An acyl carrier protein from Actinomycetes poses a problem of mixed chemistry. At the site considered here, a few hydrophobic side chains lie among many acidic ones, on helices and their adjoining loops. A binder must cover the nonpolar surface while compensating any carboxylate or backbone group that it deprives of water.

The target sequence was: MSTDVATAAETVRRIWTEVLGDAPGNGAGATFFESGGESITATRLVIRIEEELGAEIEVGDIFEEDPTLESLVRLVGARSGGSEVTP

The starting antibody Fv was: VH: EVQLQQSGTVLARPGASVKMSCEASGYTFTVYRMHWVKQRPGQGLEWIGAINPKYGRASYIQKFKGKAKLTAVTSTTSVYMELSSLTNEDSAVYYCTLDDLLADFYYWGQGTLVTVSA VL: EIVLTQSPVTLSVTPGDSVSLSCRASRDISLIVHWFQQTSHESPRLLIKYGNILDSGIPSRFSGSGSGTDFTLSINSVETEDFGMYFCQQGLWRPYTFGGGTKLEIK

Predicted structure:
Amino acid sequence: MSTDVATAAETVRRIWTEVLGDAPGNGAGATFFESGGESITATRLVIRIEEELGAEIEVGDIFEEDPTLESLVRLVGARSGGSEVTP
Amino acid sequence: EVQLQQSGTVLARPGASVKMSCEASGYTFTVYRMHWVKQRPGQGLEWIGAINPKYGRASYIQKFKGKAKLTAVTSTTSVYMELSSLTNEDSAVYYCTLDDLLADFYYWGQGTLVTVSA
Amino acid sequence: EIVLTQSPVTLSVTPGDSVSLSCRASRDISLIVHWFQQTSHESPRLLIKYGNILDSGIPSRFSGSGSGTDFTLSINSVETEDFGMYFCQQGLWRPYTFGGGTKLEIK
């Protein structure tokens, strides 16, 4: 079930929290790796995002960008250039 | 318990097309991406592309754009790869493999041998 | 595209020898490297994931090390079932690429 941008952002926040164990907090500037991320959790993050949202985020994107939650939300939005819903 | 069962050997003429299958079982089909890998005799492994069966979205390396076409059928939990305009360069074993929770290729099909000859 | 260069191309050893197989990446791939074994007539078998994590059911004589651009697969005391091809693979960026392989053969 695909939805608007706000729902996609909410999904990314949930996945981030589930993968990393702790939320970075509202307005926090902590990046993925500052939050304790590493190769395995980066891979889980990317797979979960594609599974739930269809956005093609690569593991290399996480390593190259070292995103904050907010910048990851923007990256996912940029990579969601197609359908948000599948059968 | 995860199984990837591939279709049988194909003998084809140059210029023809072939469609091979990979039937998945033992997991929720729409959760993971299915990848395809080519191996020519005595050669290394070459990644062709992948399909996300939930969205039907496929991606390919440049070499295989227009050559390979991946489709997924959820009702039979199967992915298909069609190779068009076959040449001797397409003679190879083609494997399907699963991109699981950790994005490693733990589960592999048994391979489909394609032989292209006049 | 990230090129993985494996060396040596062929290693001839006697069972009981210990060996190291090299995989060098054309650019930094962090720890996103996996190692596969392929014996004749079979699909590739995952051995090591993420540089140094032994896959389930793989004997402890196999180990992986390295990060960045230089990676090593080590086999402590080679057994007869270990002979075959070994490939490294990177999963950082598409297209995912494999090394050309190292053939481990009996002397």

Numbering is sequential along each chain. Binder residues are marked VH or VL, and unmarked residues belong to the target. All structures and outcomes were computed from models of the interface, and none was measured. Each candidate was compared with the baseline, the best design at that point.

## VH L102F

VH L102F was predicted to be strongly detrimental to binding. The CDR-H3 leucine had only grazed I40, T43, R44 and I47, yet with phenylalanine the complex could not be modelled reliably. There may have been too little room for a rigid ring.

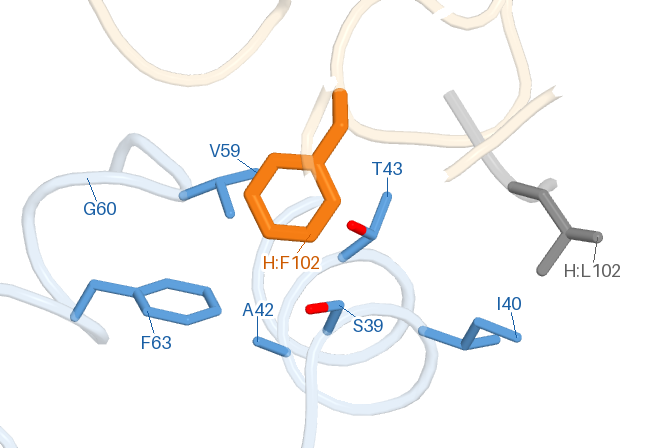
VH L102F laid onto the earlier pose near target I40, T43 and F63, with the old side chain gray, the new one orange and target residues blue. Each close-up shows one of several predicted models, with close polar atoms joined by dashes; only those that persist from model to model count as bonds in the text.

## VH Y55W

Between the baseline and VH Y55W, the better predicted binder was the variant, which became the baseline. The CDR-H2 tyrosine had rested against L53 and G54 and hydrogen-bonded to the backbone of E52 and G54. Tryptophan kept that packing but bonded to the backbone of E50 and E51. Its broader ring, with an NH donor, probably suited the exposed carbonyls at this helix end.

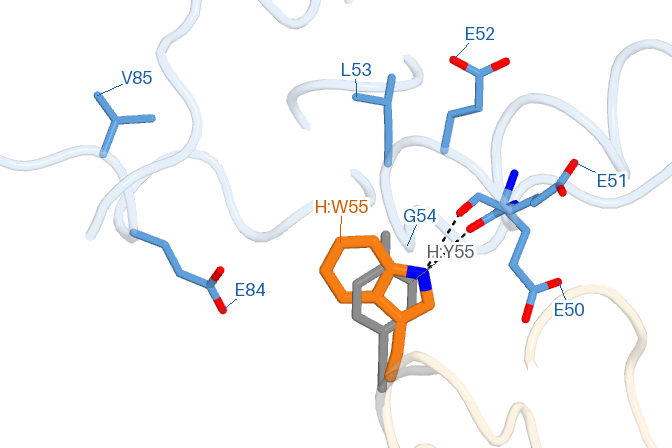
VH Y55W beside target residues E50 to G54.

## VH A103L

The VH A103L candidate was modelled to bind more strongly and was carried forward. This CDR-H3 alanine had touched T43 and I47 in the starting design, but no longer did so consistently in the baseline. Leucine reached both, plausibly burying more of the helix's nonpolar face.

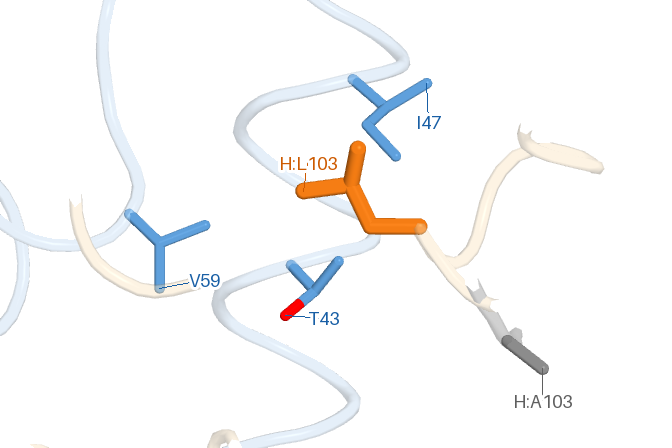
VH A103L near target T43, I47 and V59, with the old binder laid onto the new pose.

## VH L101R + VH L103W + VL W93H

Against the baseline, VH L101R + VH L103W + VL W93H likely lost on predicted binding. VH R101 turned marginal contacts into packing against I47 and a salt bridge with E51. In CDR-L3, VL H93 hydrogen-bonded to E64 but gave up the tryptophan's contact with D61. VH W103 lost I47 and only brushed T43. Lost packing may have outweighed the polar gains, although the individual effects could not be separated.

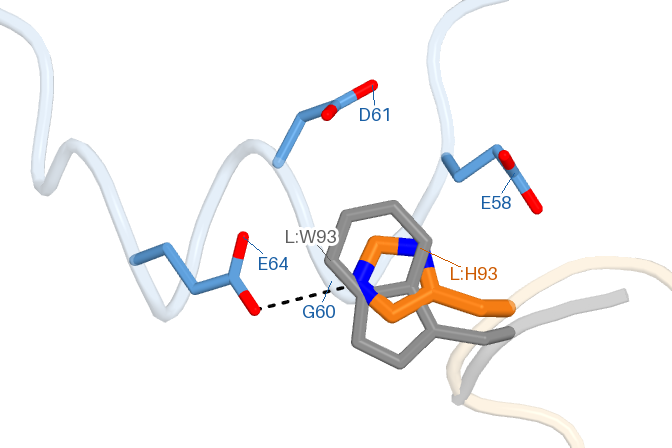
VL W93H with target E58, G60, D61 and E64.

## VL W93Q

In the models, VL W93Q appeared to compromise binding. Tryptophan had lain across E58, G60, D61 and E64, whereas glutamine reached only E58. A new hydrogen bond from VL Y96 to E58 apparently did not make up for the reduced coverage.

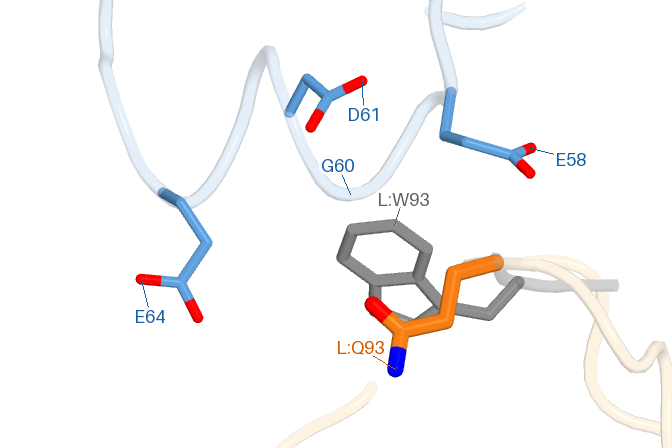
VL W93Q with target E58, G60, D61 and E64.

## VH K54S + VH R57K + VL Y50L

The computed effect of VH K54S + VH R57K + VL Y50L on binding was severely detrimental. In CDR-H2, VH S54 lost the hydrogen bond to the E51 backbone, and VH K57 kept the bond to G54 but lost the packing and salt bridge with E56. In CDR-L2, VL L50 retained only I40, whereas tyrosine had also met S39 and hydrogen-bonded to T43. VH N52 and VH W55 lost their bonds to E50 as well. Despite scattered new contacts, the polar network seemed eroded on both chains.

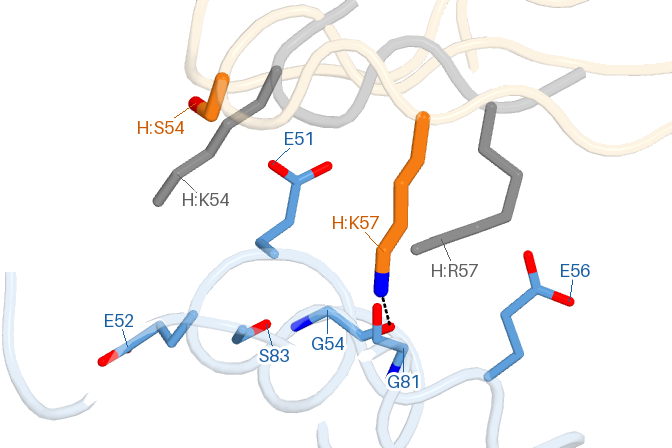
VH R57K + VH K54S near target E51, E52, G54 and E56.

## VH L101I + VL W93L + VL R94D

For predicted binding, VH L101I + VL W93L + VL R94D was highly damaging, and no dependable pose emerged. VH L101 had been peripheral, but VL W93 had covered a broad patch, and VL R94 had paired with E50 and bonded to the E58 backbone. Aspartate among these glutamates would probably be repelled, though that explanation was not tested alone.

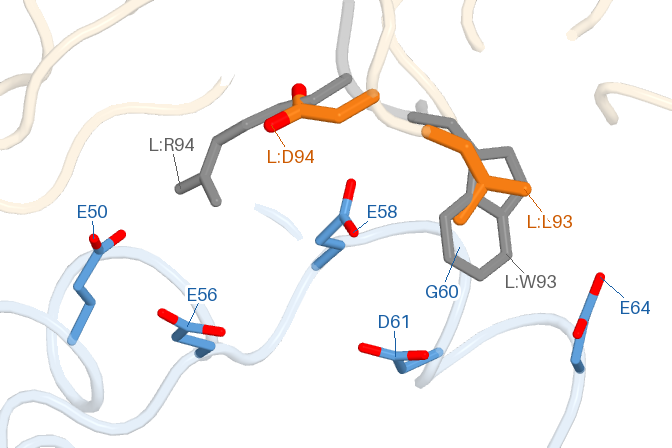
VL W93L + VL R94D near target E50, E56, E58, D61 and E64.

## VH Y32H

Of the baseline and VH Y32H, neither was clearly the better predicted binder, so the baseline stood. This CDR-H1 position made no persistent target contact with either ring, which probably explained the tolerance.

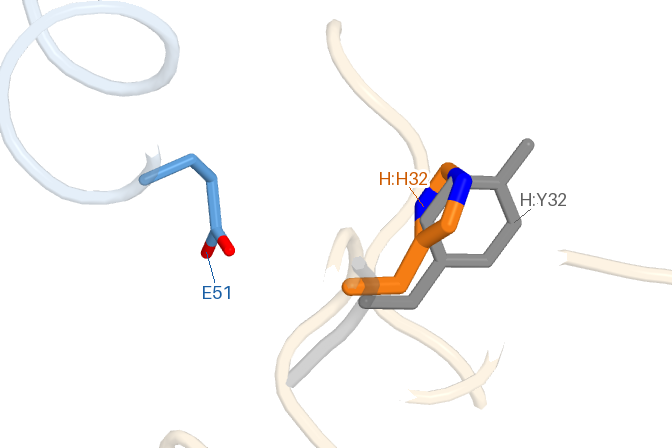
VH Y32H and target E51.

## VH W55M

The VH W55M candidate was expected to bind more weakly. Methionine, which lacks a side-chain donor, only skimmed E51, giving up the backbone hydrogen bonds and the packing against L53 and G54. Neighbouring VH N52, VH K54 and VH R57 also lost contacts, suggesting that the ring helped to seat CDR-H2 as a whole.

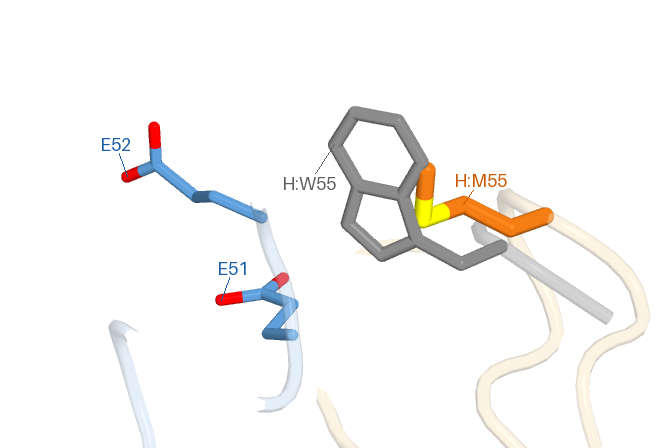
VH W55M near target E51 and E52, with the old binder laid onto the new pose.

## VH V31T + VL I32R + VL L92P

Relative to the baseline, VH V31T + VL I32R + VL L92P likely lost heavily on computed binding, and its placement was uncertain. VH V31 had scarcely reached E51. VL I32, in CDR-L1, and VL L92, in CDR-L3, had together covered V59 and F63, the latter also bonding backbone to backbone with G60. Arginine would bring charge to this nonpolar patch, and proline lacks a backbone NH, so either might have disrupted it.

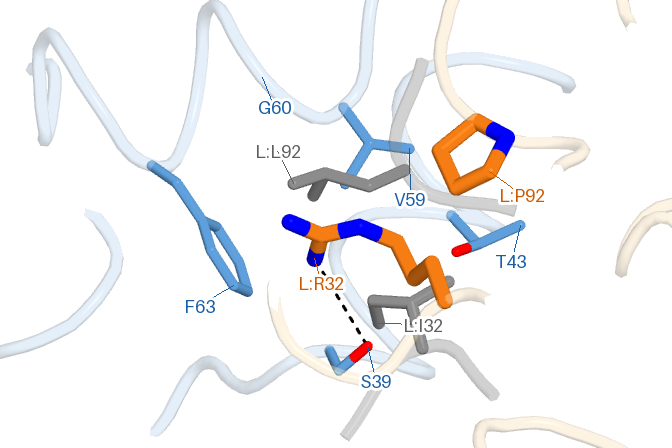
VL I32R + VL L92P near target S39, V59, G60 and F63.

## VL L92H

VL L92H appeared neutral for modelled binding and was not adopted. Histidine preserved the contacts with V59, G60 and F63 and the backbone bond to G60, although VL I32 lost touch with F63. Because main-chain bonding does not require a particular side chain, this position may allow some latitude.

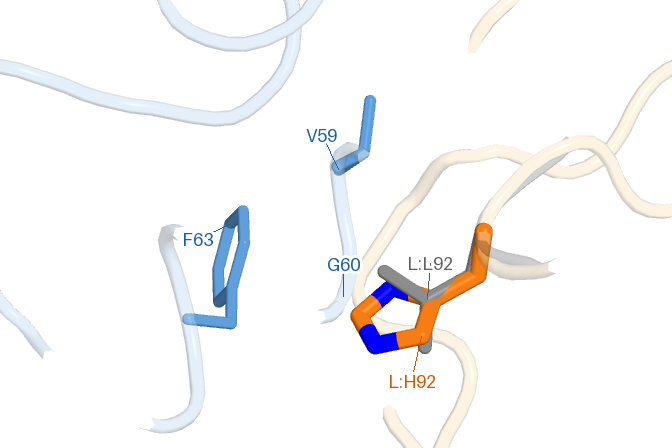
VL L92H with target V59, G60 and F63.

## VH L103P

The predicted effect of VH L103P on binding was unfavorable. The leucine's contacts with T43 and I47 disappeared. Proline folds back onto its own backbone, so it probably lacked the reach and may also have constrained CDR-H3.

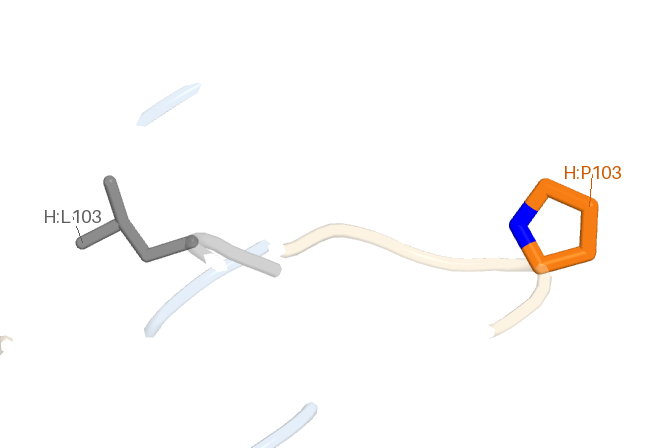
VH L103P, with the old binder laid onto the new pose and no target residue close enough to be drawn.

## VL R94Y

As far as computed binding went, VL R94Y was detrimental. Tyrosine kept the packing and backbone hydrogen bond at E58 but could not form the salt bridge with E50. VH N52 gained contact with E50, while VH L103 lost T43. The result suggested that the positive charge mattered here.

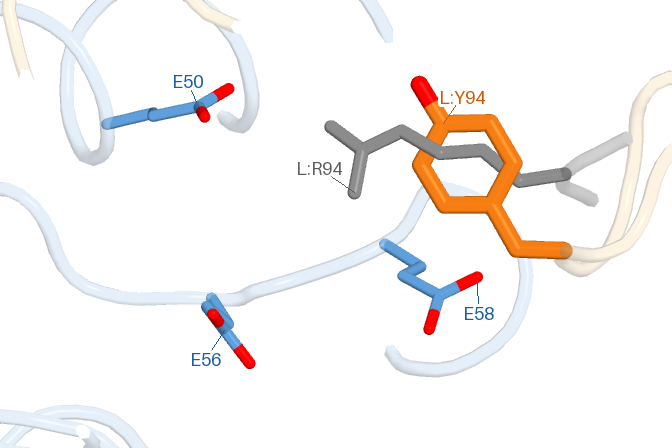
VL R94Y with target E50, E56 and E58.

## VL W93S

Between the baseline and VL W93S, the models preferred the baseline. Serine made only a glancing contact with E58, leaving G60, D61 and E64 uncovered, and VH L103 slipped off T43. As with glutamine, VL Y96 gained a hydrogen bond to E58, apparently too little to replace the ring.

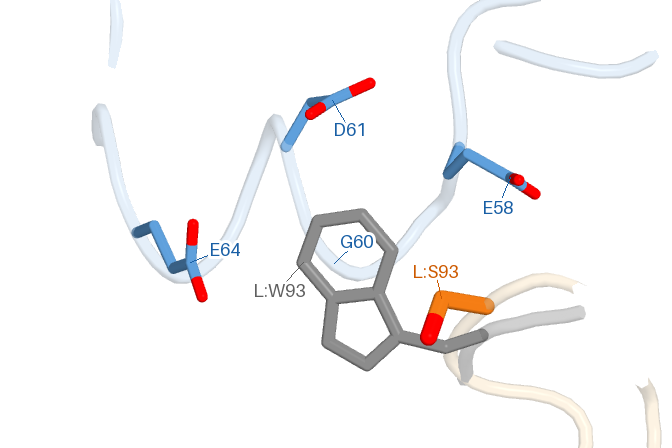
VL W93S with target E58, G60, D61 and E64.

## VH V31K + VL L31D + VL W93N

The VH V31K + VL L31D + VL W93N candidate was predicted to bind more strongly, and all three substitutions entered the baseline. In CDR-H1, VH K31 turned a faint contact with E51 into packing and a salt bridge. In CDR-L1, VL D31 hydrogen-bonded to S39, which leucine had merely grazed. VL N93 exchanged the tryptophan's broad packing for a hydrogen bond to the G60 backbone, and VL L92 gained a backbone bond with V59. These polar pairings may together have repaid the loss of the ring, but none could be credited alone.

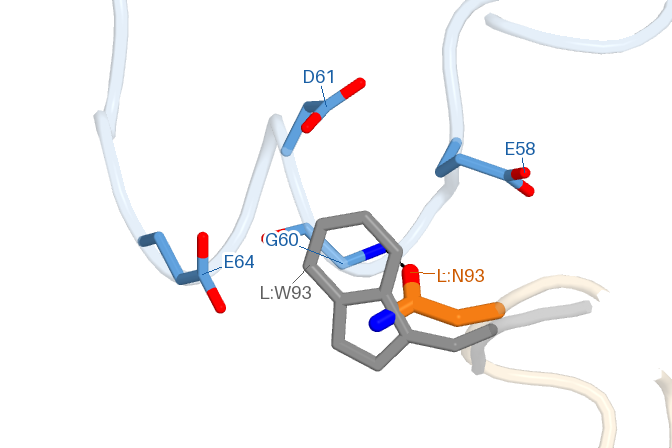
VL W93N with target E58, G60, D61 and E64.

## VH L103A + VL I32S + VL R94Y

Against this baseline, VH L103A + VL I32S + VL R94Y likely lost by a wide margin in predicted binding. VH A103 kept T43 but not I47. VL S32 lost S39 and hardly reached V59 and F63. VL Y94 retained the backbone bond to E58 but forfeited the salt bridges with E50 and E58. VH S59 gained a hydrogen bond to E56, while VL L92 lost its bond to V59. Losses in packing and charge pairing probably compounded each other.

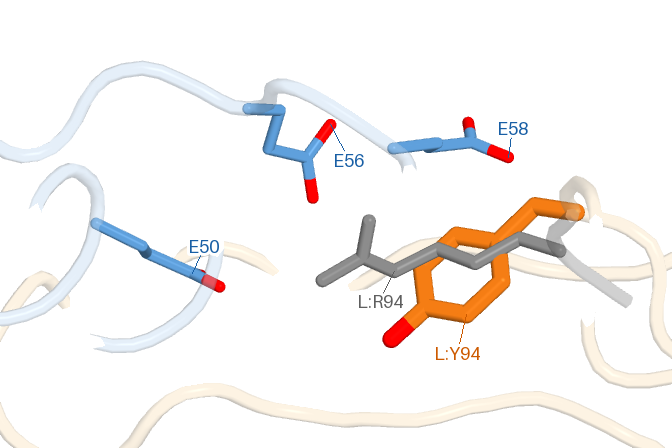
VL R94Y near target E50, E56 and E58.

## VH L103D

By computation, VH L103D appeared to weaken binding. Aspartate held neither T43 nor I47, and VL N93 lost its bond to G60, although VL R94 gained contact with E56. A short, charged side chain was presumably a poor match for a nonpolar patch on an acidic target.

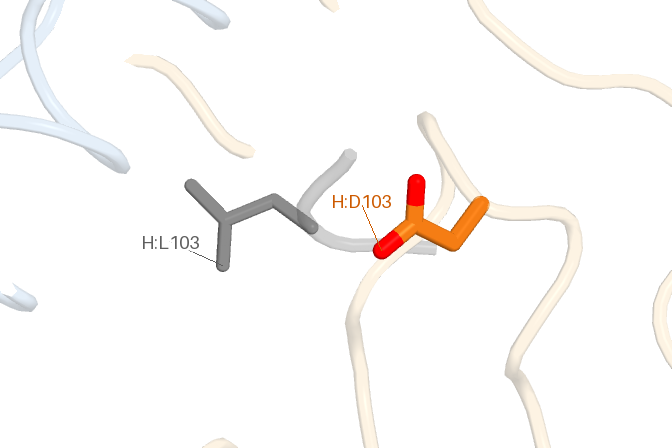
VH L103D, with the old binder laid onto the new pose and no target residue near enough to be drawn.

## VL Y96N

The modelled effect of VL Y96N on binding was detrimental. The CDR-L3 tyrosine had hydrogen-bonded to E58, which the shorter asparagine did not reach. VH L103 also lost T43 and I47, and VL Y50 lost packing against T43, although VH L102 gained I47. The ring may therefore have supported neighbouring loops as well.

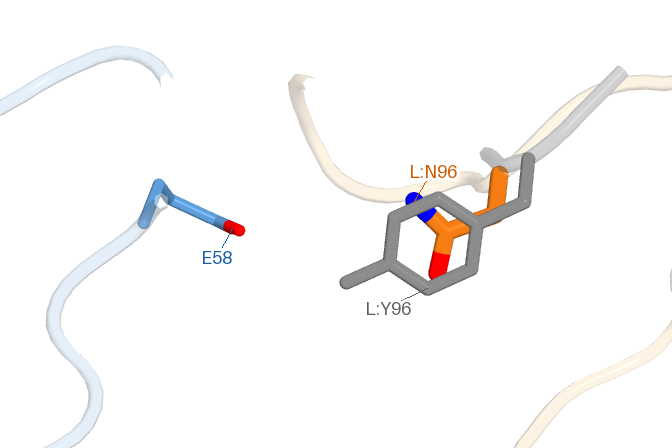
VL Y96N and target E58.

## What the predictions favored

The best design carried VH V31K + VH Y55W + VH A103L + VL L31D + VL W93N. It was predicted to bind far better than the start, with moderate confidence in its modelled interface.

Its sequence was: VH: EVQLQQSGTVLARPGASVKMSCEASGYTFTKYRMHWVKQRPGQGLEWIGAINPKWGRASYIQKFKGKAKLTAVTSTTSVYMELSSLTNEDSAVYYCTLDDLLLDFYYWGQGTLVTVSA VL: EIVLTQSPVTLSVTPGDSVSLSCRASRDISDIVHWFQQTSHESPRLLIKYGNILDSGIPSRFSGSGSGTDFTLSINSVETEDFGMYFCQQGLNRPYTFGGGTKLEIK

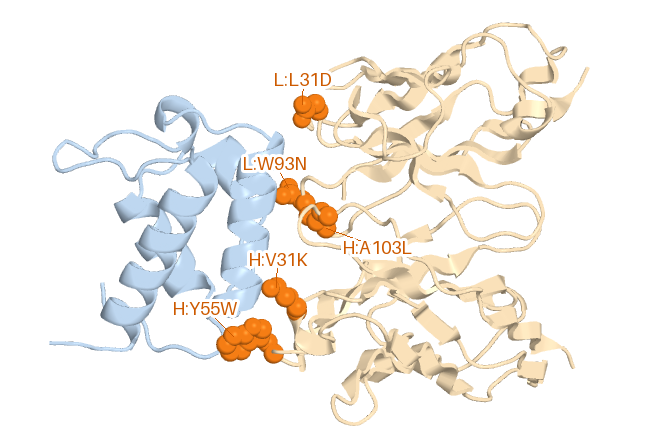
The final complex, with the target pale blue, the binder pale orange and side chains that differ from the start as orange spheres.

The predictions favored nonpolar packing supported by well-placed charges and hydrogen bonds. T43 and I47 suited leucine at VH 103 better than alanine, proline or aspartate. The helix end from E50 to G54 suited a large ring with a donor, tryptophan at VH 55. VL I32 covered V59 and F63, and VL L92 held the V59 and G60 backbone, with histidine tolerated earlier. At E50 and E58, the models favored arginine at VL 94, with the long tyrosine donor at VL 96 also reaching E58.

Evidence for VH K31, VL D31, VH K54, VH R57 and VL Y50 came only from combined substitutions, but was consistent with cations near E51 and E56 and hydrogen-bonding partners for S39 and T43. At VL 93, glutamine and serine fared worse than tryptophan, and asparagine was favored only alongside other changes. The predictions argued against phenylalanine at VH 102, against removing the charge at VL 94, and against giving up the aromatic donors at VH 55 and VL 96.